Editing a minibinder against natural cytotoxicity triggering receptor 3

The target was natural cytotoxicity triggering receptor 3 from Anura.

Target sequence: MRGLALLLLLGALRGCLLQNIRVSQIPAVSATEGSTVTLQCHYTLSSTEKGTAGWYRWYRHVLGGPEVSNDSGNFMGRVSRAFQNEFINNRSASIQLHRVQISDTGMFICEVTLEPNPQGHGNGTFLTVTADVTES

Starting binder: SPAEEAFSAILELLRRILRIPEGPEETEAFIRRHERLFREIAENPEKAEKALEYLEGVLRLAQKGKPTANEAKDAIVEMLSAIAAEN

Structure prediction before any mutation:
């Protein structure tokens, strides 16, 4: 009984969670003040199927923290996102942060949500922004 | 016709996806703004199938409260534009 129930449970988990997700971020990246930096994020699935709908979000500091958005907040007007077709077809959730500032230094976390499940997040990218060496 | 049926199905899904975060005026304005794109897709059965599959996925996520209205609109335009551009 327990062996059969375990096999049925594993089968149900495999059916419901066939698409396990791994979200990968570059651990660290550096940029000079005023430049554009790419925050790379890619995901992999246990299945090779495409066409899954979904969304991705980037958070400042910690998962679920302030959202990194072009539409509002401290990053308004400075964010370019991988397009939805790049996200779905090429599994890219990368963003570019434009006109980086010293205060942008810190942790950025990528979160991916797909339909049907799963959801996952990366381990974070620490961005270091340094001053332009040319001062006047 | 098959093209009109596909176009009507696309519009129905868009209305279901966007109905709650926005009023009917905003939803119809979005549809009108991108109508050429939706008709272009509807005229090609292969592209229409891909678009409908995608929109059904978006609807399921929207029913779970995952995207904002703007996130959904941006995603839809980006994906359907890519489908329309396929060779």
């Amino acid at each position: 009984m327990r062996g059969l129930a375990l096999l049925l449970l594993l089968g149900a988990l495999r059916g419901c969670l066939l698409q396990n997700i791994r979200v990968s971020q570059i651990p660290a990246v550096s940029a000079t003040e005023g430049s554009t930096v790419t925050l790379q994020c890619h995901y992999t699935l246990s299945s090779t199927e495409k066409g899954t709908a979904g969304w991705y979000r980037w958070y400042r500091h910690v998962l679920g923290g302030p959202e990194v958005s072009n539409d509002s907040g401290n990053f308004m007007g400075r964010v370019s996102r991988a397009f939805q077709n790049e996200f779905i077809n090429n599994r890219s959730a990368s963003i570019q942060l434009h006109r980086v500032q010293i205060s942008d230094t810190g942790m950025f976390i990528c979160e991916v949500t797909l339909e049907p499940n799963p959801q996952g997040h990366g381990n974070g990218t620490f961005l270091t922004v340094t001053a332009d060496v040319t001062e006047s | 016709s098959p093209a009109e049926e596909a176009f009507s199905a696309i519009l129905e899904l868009l209305r279901r996806i966007l109905r709650i975060p926005e009023g009917p005026e905003e939803t119809e304005a979005f549809i009108r703004r991108h109508e050429r794109l939706f008709r272009e897709i509807a005229e090609n059965p292969e592209k229409a199938e891909k678009a409908l599959e995608y929109l059904e996925g978006v609807l399921r996520l929207a029913q779970k409260g995952k995207p904002t209205a703007n996130e959904a609109k941006d995603a839809i335009v980006e994906m359907l534009s890519a489908i329309a551009a396929e060779n």

All structures and effects on binding here were computed, reflecting how a structure prediction judged each interface, and none was measured.

The first candidate, Leu61Asn + Ala75Glu, made the modelled interface deteriorate sharply from the starting binder, which remained the working design. Binder Leu61 in helix 3 had rested against target Ala53, Gly54, Trp55 and Glu115, and Ala75 in helix 4 against target Gln84. No reliable pose emerged. Polar groups may have been costly to bury, though either edit could have been responsible.

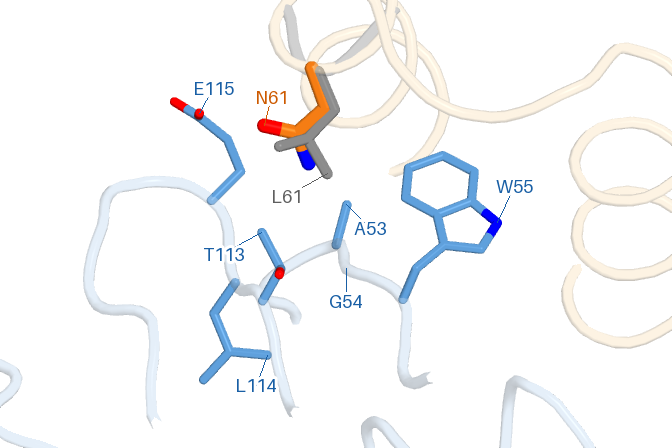
Leu61Asn overlaid on the earlier pose, with the old side chain gray, the new one orange and target residues including Ala53, Trp55 and Glu115 blue. Dashes in these pictures mark polar contacts in a single prediction; only those that persist from model to model count as bonds in the text.

With Ala75Gly + Glu78Tyr, the modelled interface also deteriorated greatly. Binder Glu78 in helix 4 had lain against target Phe83 and Gln84, hydrogen bonding to the latter's backbone. The candidate could not be placed with confidence. Glycine may have loosened the helix, or tyrosine may have fitted poorly.

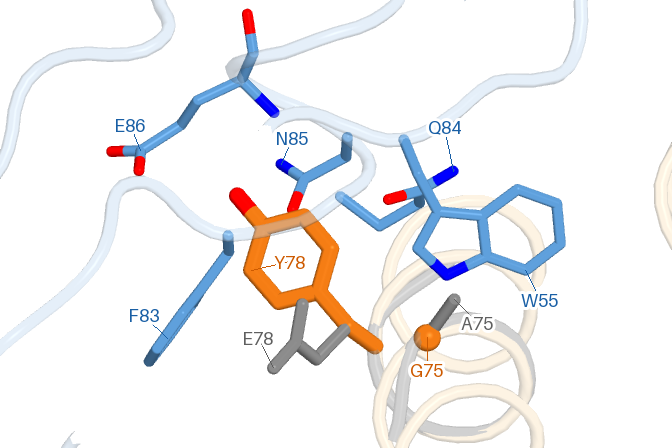
Ala75Gly + Glu78Tyr overlaid on the earlier pose near target Trp55, Phe83 and Gln84.

Tyr54Phe + Ala75Lys brought a large deterioration in the modelled interface. Binder Tyr54 in helix 3 had touched target Ala53 and hydrogen bonded to Gln84. The new pose was uncertain, but phenylalanine lacks the hydroxyl for that bond, and lysine could have crowded the same glutamine.

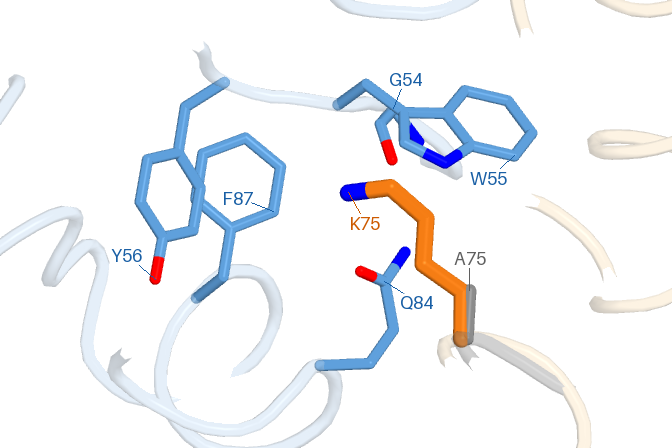
Ala75Lys overlaid on the earlier pose near target Trp55 and Gln84.

The modelled interface deteriorated severely with Val58Ile + Glu78Ala. Binder Val58 in helix 3 had contacted target Trp55, and isoleucine added bulk there, while alanine removed most of the side chain that met target Phe83 and Gln84. No dependable pose was found, and the two effects could not be separated.

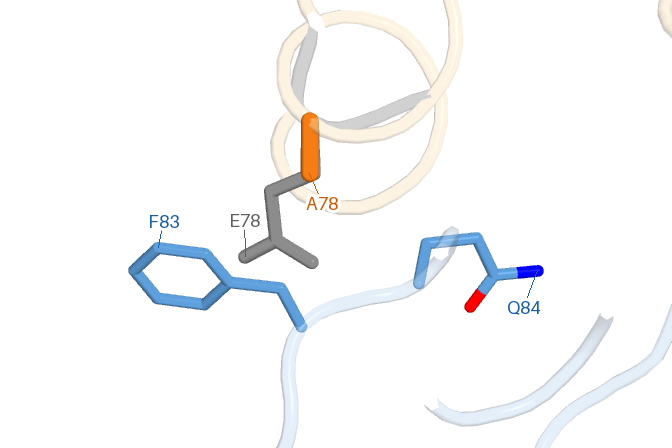
Glu78Ala overlaid on the earlier pose beside target Phe83 and Gln84.

Next came Pro67Ala + Glu78Gln, and the modelled interface deteriorated. Ala67 in the binder's loop still touched target Trp55, and Gln78 kept the glutamate's contacts. The backbone hydrogen bond from binder Lys66, however, moved from target Arg57 to Trp55. A more flexible loop or the lost charge might have been the cause.

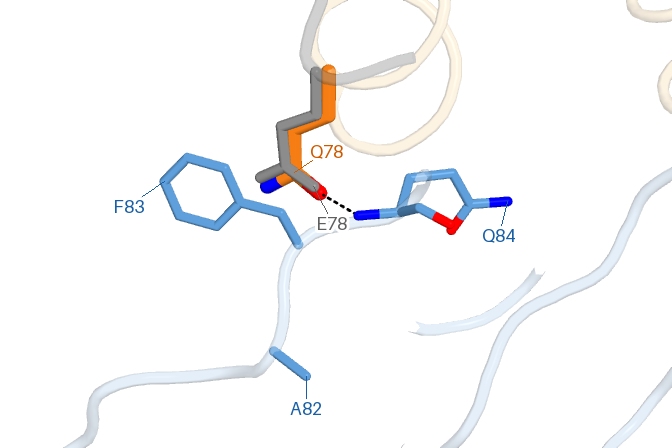
Glu78Gln beside target Ala82, Phe83 and Gln84.

With Val58Ile + Pro67Tyr, the modelled interface improved, and both edits entered the working design. Binder residue 58 shifted from target Trp55 to Ala53, while Tyr67 gave up proline's contact with Trp55 and only grazed target Arg57. Binder Tyr54 and Glu78 also stopped packing against target Gln84. These contacts did not explain the gain.

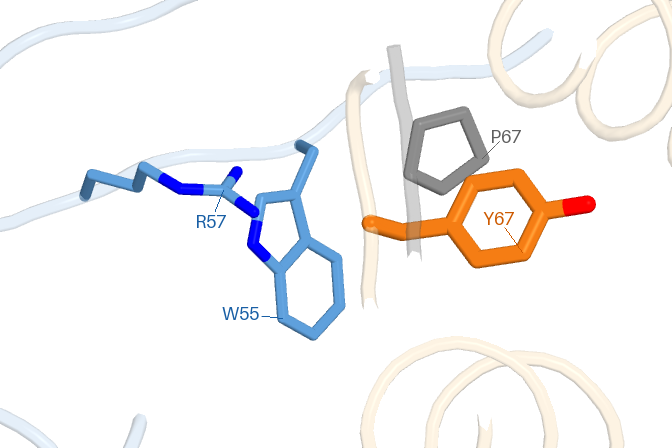
Pro67Tyr near target Trp55 and Arg57.

Gly57Arg + Leu61Val made the modelled interface deteriorate steeply. In binder helix 3, Gly57 had only brushed target Ala53 and Glu115, while Leu61 sat against both and Gly54. The binder's placement became unreliable. Arginine may have been too bulky, and valine is shorter than leucine and less suited to a helix.

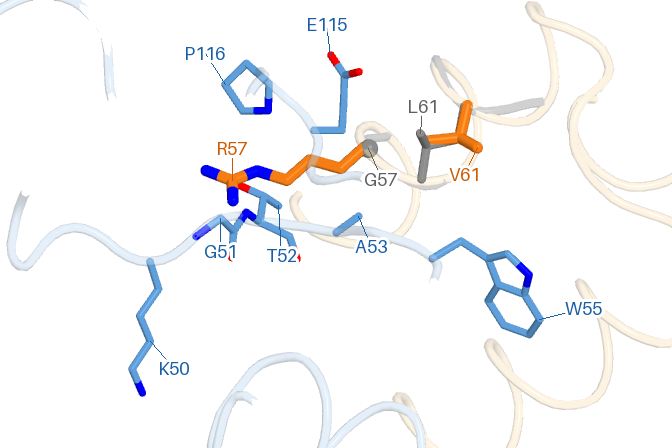
Gly57Arg + Leu61Val overlaid on the earlier pose near target Ala53, Trp55 and Glu115.

For Leu61Val + Lys66Arg, the modelled interface again deteriorated greatly. Binder Val61 reached target Trp55 but lost Ala53. In the loop, Arg66 kept the backbone bond to target Arg57 and gained a salt bridge to Glu111, but brought its positive charge near Arg57. It also leaned on Trp55, which binder Glu71 no longer did. Repulsion or altered packing may have outweighed the new bridge.

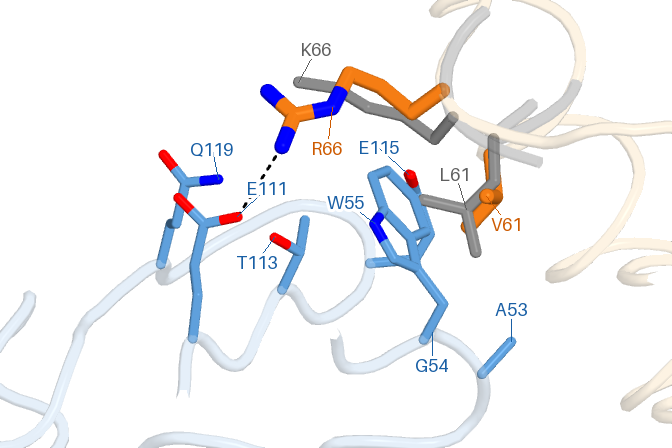
Leu61Val + Lys66Arg with target residues including Ala53, Trp55, Glu111 and Glu115.

The single edit Met79Tyr caused a major deterioration of the modelled interface. Binder Met79 in helix 4 had contacted target Gln84 and Asn85, and tyrosine kept both and added Ile88. The contacts gave no clear reason, though a rigid ring may have fitted less comfortably than flexible methionine.

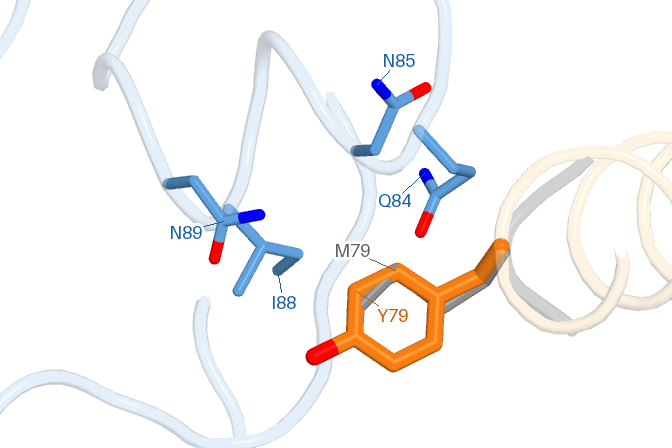
Met79Tyr near target Gln84, Asn85 and Ile88, with the old binder overlaid on the new pose.

The modelled interface deteriorated sharply with Gly57Lys + Glu71Asp. Binder Lys57 hydrogen bonded to target Thr52 and lay along Ala53 and Glu115, while Asp71 in helix 4 retained contact with target Trp55 and the salt bridge to Arg57. Nearby packing was rearranged, and binder Lys66 lost its backbone bond to Arg57. Accommodating the longer lysine or the shorter acid may have displaced the loop.

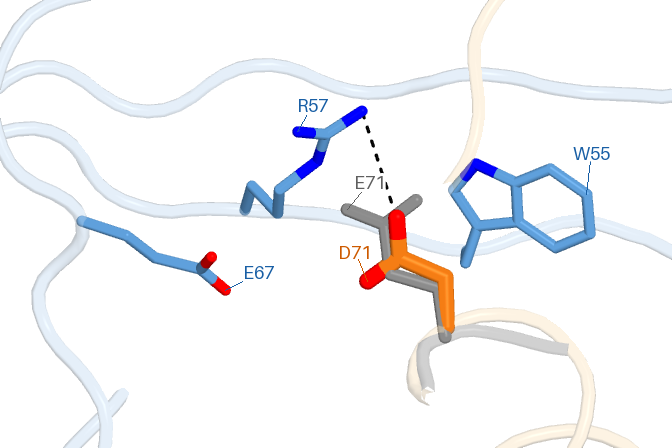
Glu71Asp near target Trp55, Arg57 and Glu67, with the old binder overlaid on the new pose.

Arg60Leu + Lys66Ala followed, and the modelled interface deteriorated heavily. Binder Arg60 in helix 3 had formed a salt bridge with target Glu115, which leucine cannot do. Alanine could in principle have kept the loop's backbone bond to target Arg57, but no trustworthy pose was available to check. Losing positive charge was one plausible cause.

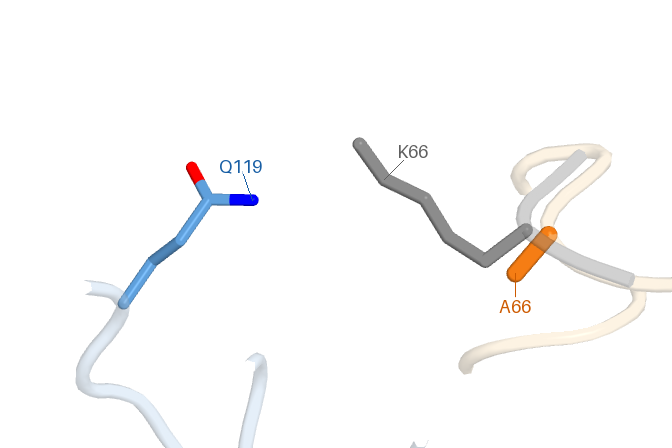
Lys66Ala overlaid on the earlier pose near target Gln119.

With Thr68Ile, the modelled interface deteriorated by a wide margin. Thr68 in the binder's loop had scarcely reached target Arg57, whereas isoleucine settled against Trp55. Binder Leu61 shifted from target Gly54 to Trp55, and Lys66 lost its backbone bond to Arg57. The added hydrophobic contact seemed to come at the expense of loop geometry.

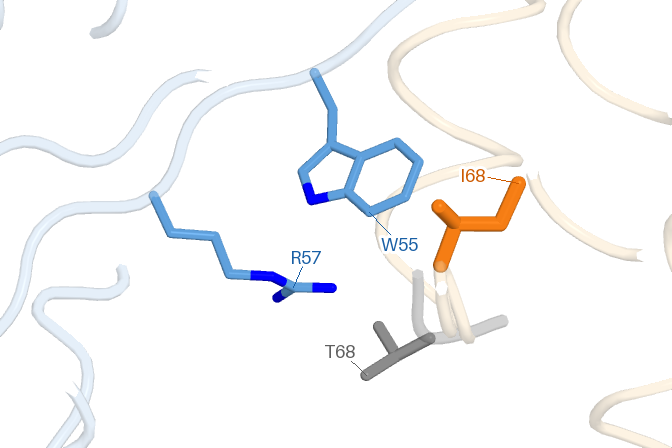
Thr68Ile near target Trp55 and Arg57, with the old binder overlaid on the new pose.

Tyr54Met led the modelled interface to deteriorate drastically. The binder's tyrosine had rested on target Ala53 and hydrogen bonded to Gln84. Methionine offered neither ring nor hydroxyl and gave no convincing pose, suggesting that tyrosine helped locate the binder.

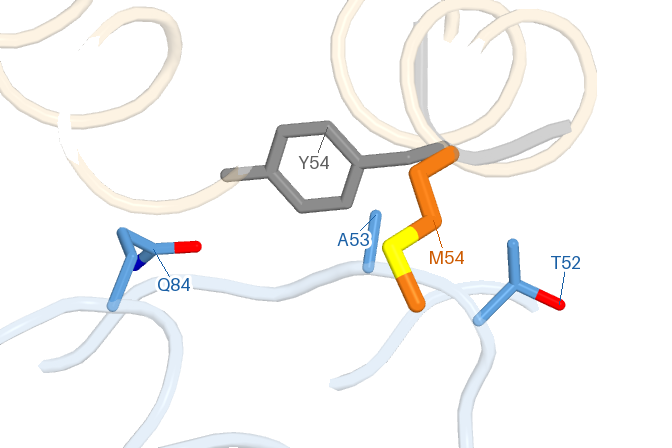
Tyr54Met overlaid on the earlier pose near target Thr52, Ala53 and Gln84.

At the same position, Tyr54Trp made the modelled interface deteriorate. The binder adopted a different pose, with Trp54 against target Val62, Gly64, Gly65 and Pro66. An aromatic ring alone was apparently insufficient at the original site, where tyrosine's size or hydroxyl probably mattered.

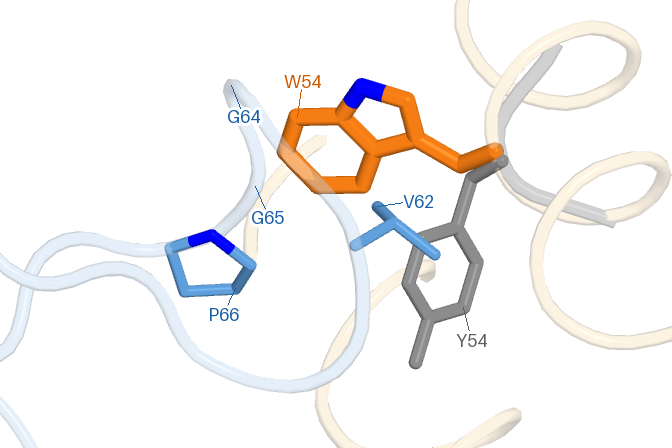
Tyr54Trp near target Val62, Gly64, Gly65 and Pro66, with the old binder overlaid on the new pose.

The modelled interface improved with Pro21Leu + Ile58Val, which became the working design. Binder residue 21 in helix 1 had no consistent target contact before or after, and the restored Val58 only skimmed target Ala53. Elsewhere, binder Lys66 gained contact with target Thr113, binder Glu71 hydrogen bonded to target Trp55, and binder Glu78 regained packing against target Gln84. Either edit might have let the binder settle more favorably.

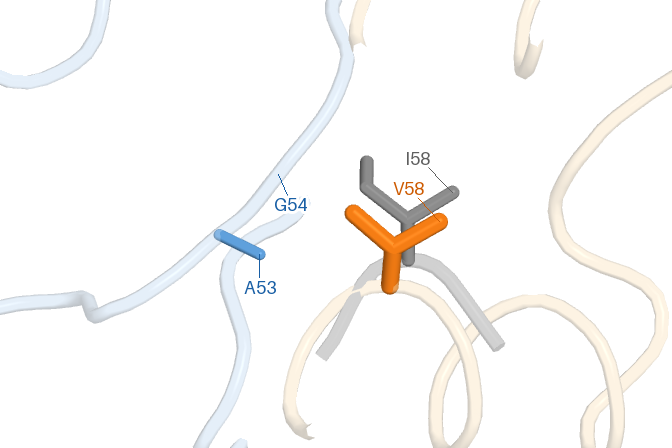
Ile58Val beside target Ala53 and Gly54.

Tyr67Val + Glu78Tyr produced a severe deterioration in the modelled interface. In the working design, binder Tyr67 now lay against target Gly54 and Trp55 and hydrogen bonded to the Gly54 backbone, which a valine side chain cannot do. Tyr78 replaced the glutamate that bonded to target Gln84. The pose was uncertain, and either change could have been to blame.

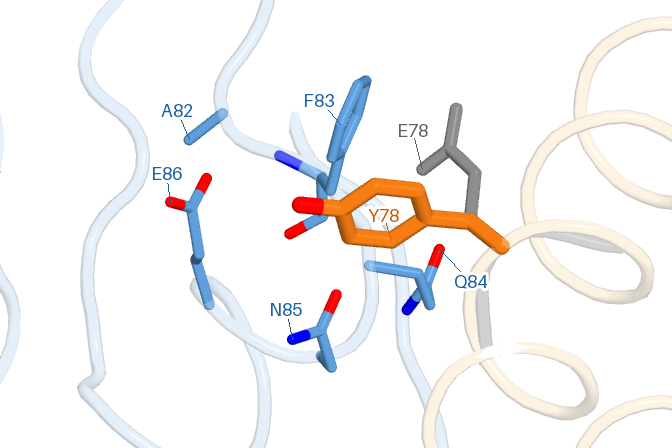
Glu78Tyr overlaid on the earlier pose near target Phe83, Gln84 and Asn85.

With Asp74Thr, the modelled interface improved, and the edit was kept. Binder Asp74 in helix 4 had sat near the likewise negative target Asp71, whereas threonine nestled against target Trp55. Relief of repulsion and the added packing probably both helped.

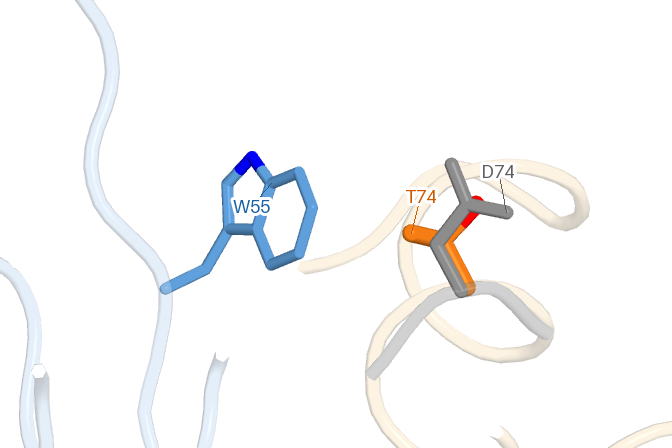
Asp74Thr beside target Trp55.

That candidate was the best overall, carrying Pro21Leu + Pro67Tyr + Asp74Thr. Its modelled interface was confidently placed and greatly improved over the start.

Final binder: SPAEEAFSAILELLRRILRILEGPEETEAFIRRHERLFREIAENPEKAEKALEYLEGVLRLAQKGKYTANEAKTAIVEMLSAIAAEN

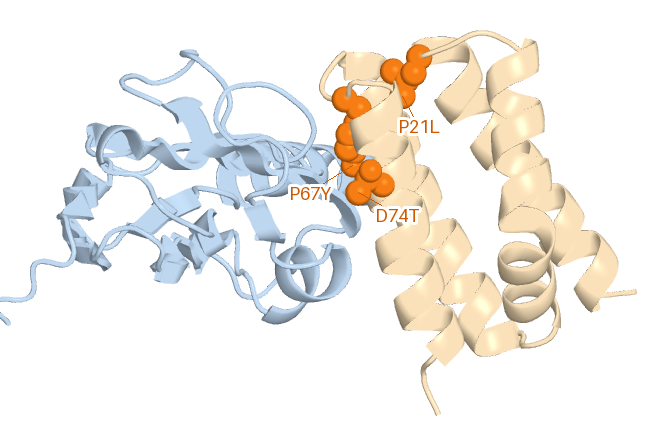
The final complex, with the target pale blue, the binder pale orange and side chains that differ from the start as orange spheres.

The predictions favored an interface carried by binder helices 3 and 4 and the loop between them. On helix 3, that meant tyrosine at 54 for target Ala53 and Gln84, leucine at 61 against target Ala53, Gly54, Leu114 and Glu115, and long, positive side chains at 60 and 64 beside Glu115. Around target Trp55 and Arg57, they favored the binder's Lys66 backbone bond, a ring and hydroxyl at 67, glutamate at 71 and small, neutral threonine at 74. Binder Ala75, Glu78, flexible Met79 and Ala82 covered the target patch from Phe83 to Ile88. Only positions 54, 68, 74 and 79 were edited alone, so the other preferences were less certain, and 64 and 82 were never varied.

The predictions disfavored replacing binder Tyr54, or having tyrosine at 79, isoleucine at 68 or aspartate at 74. Every pair of edits that altered binder Leu61, Ala75 or Glu78 also fared poorly. Extra contacts did not by themselves improve predicted binding, particularly when the loop lost its backbone bond to target Arg57.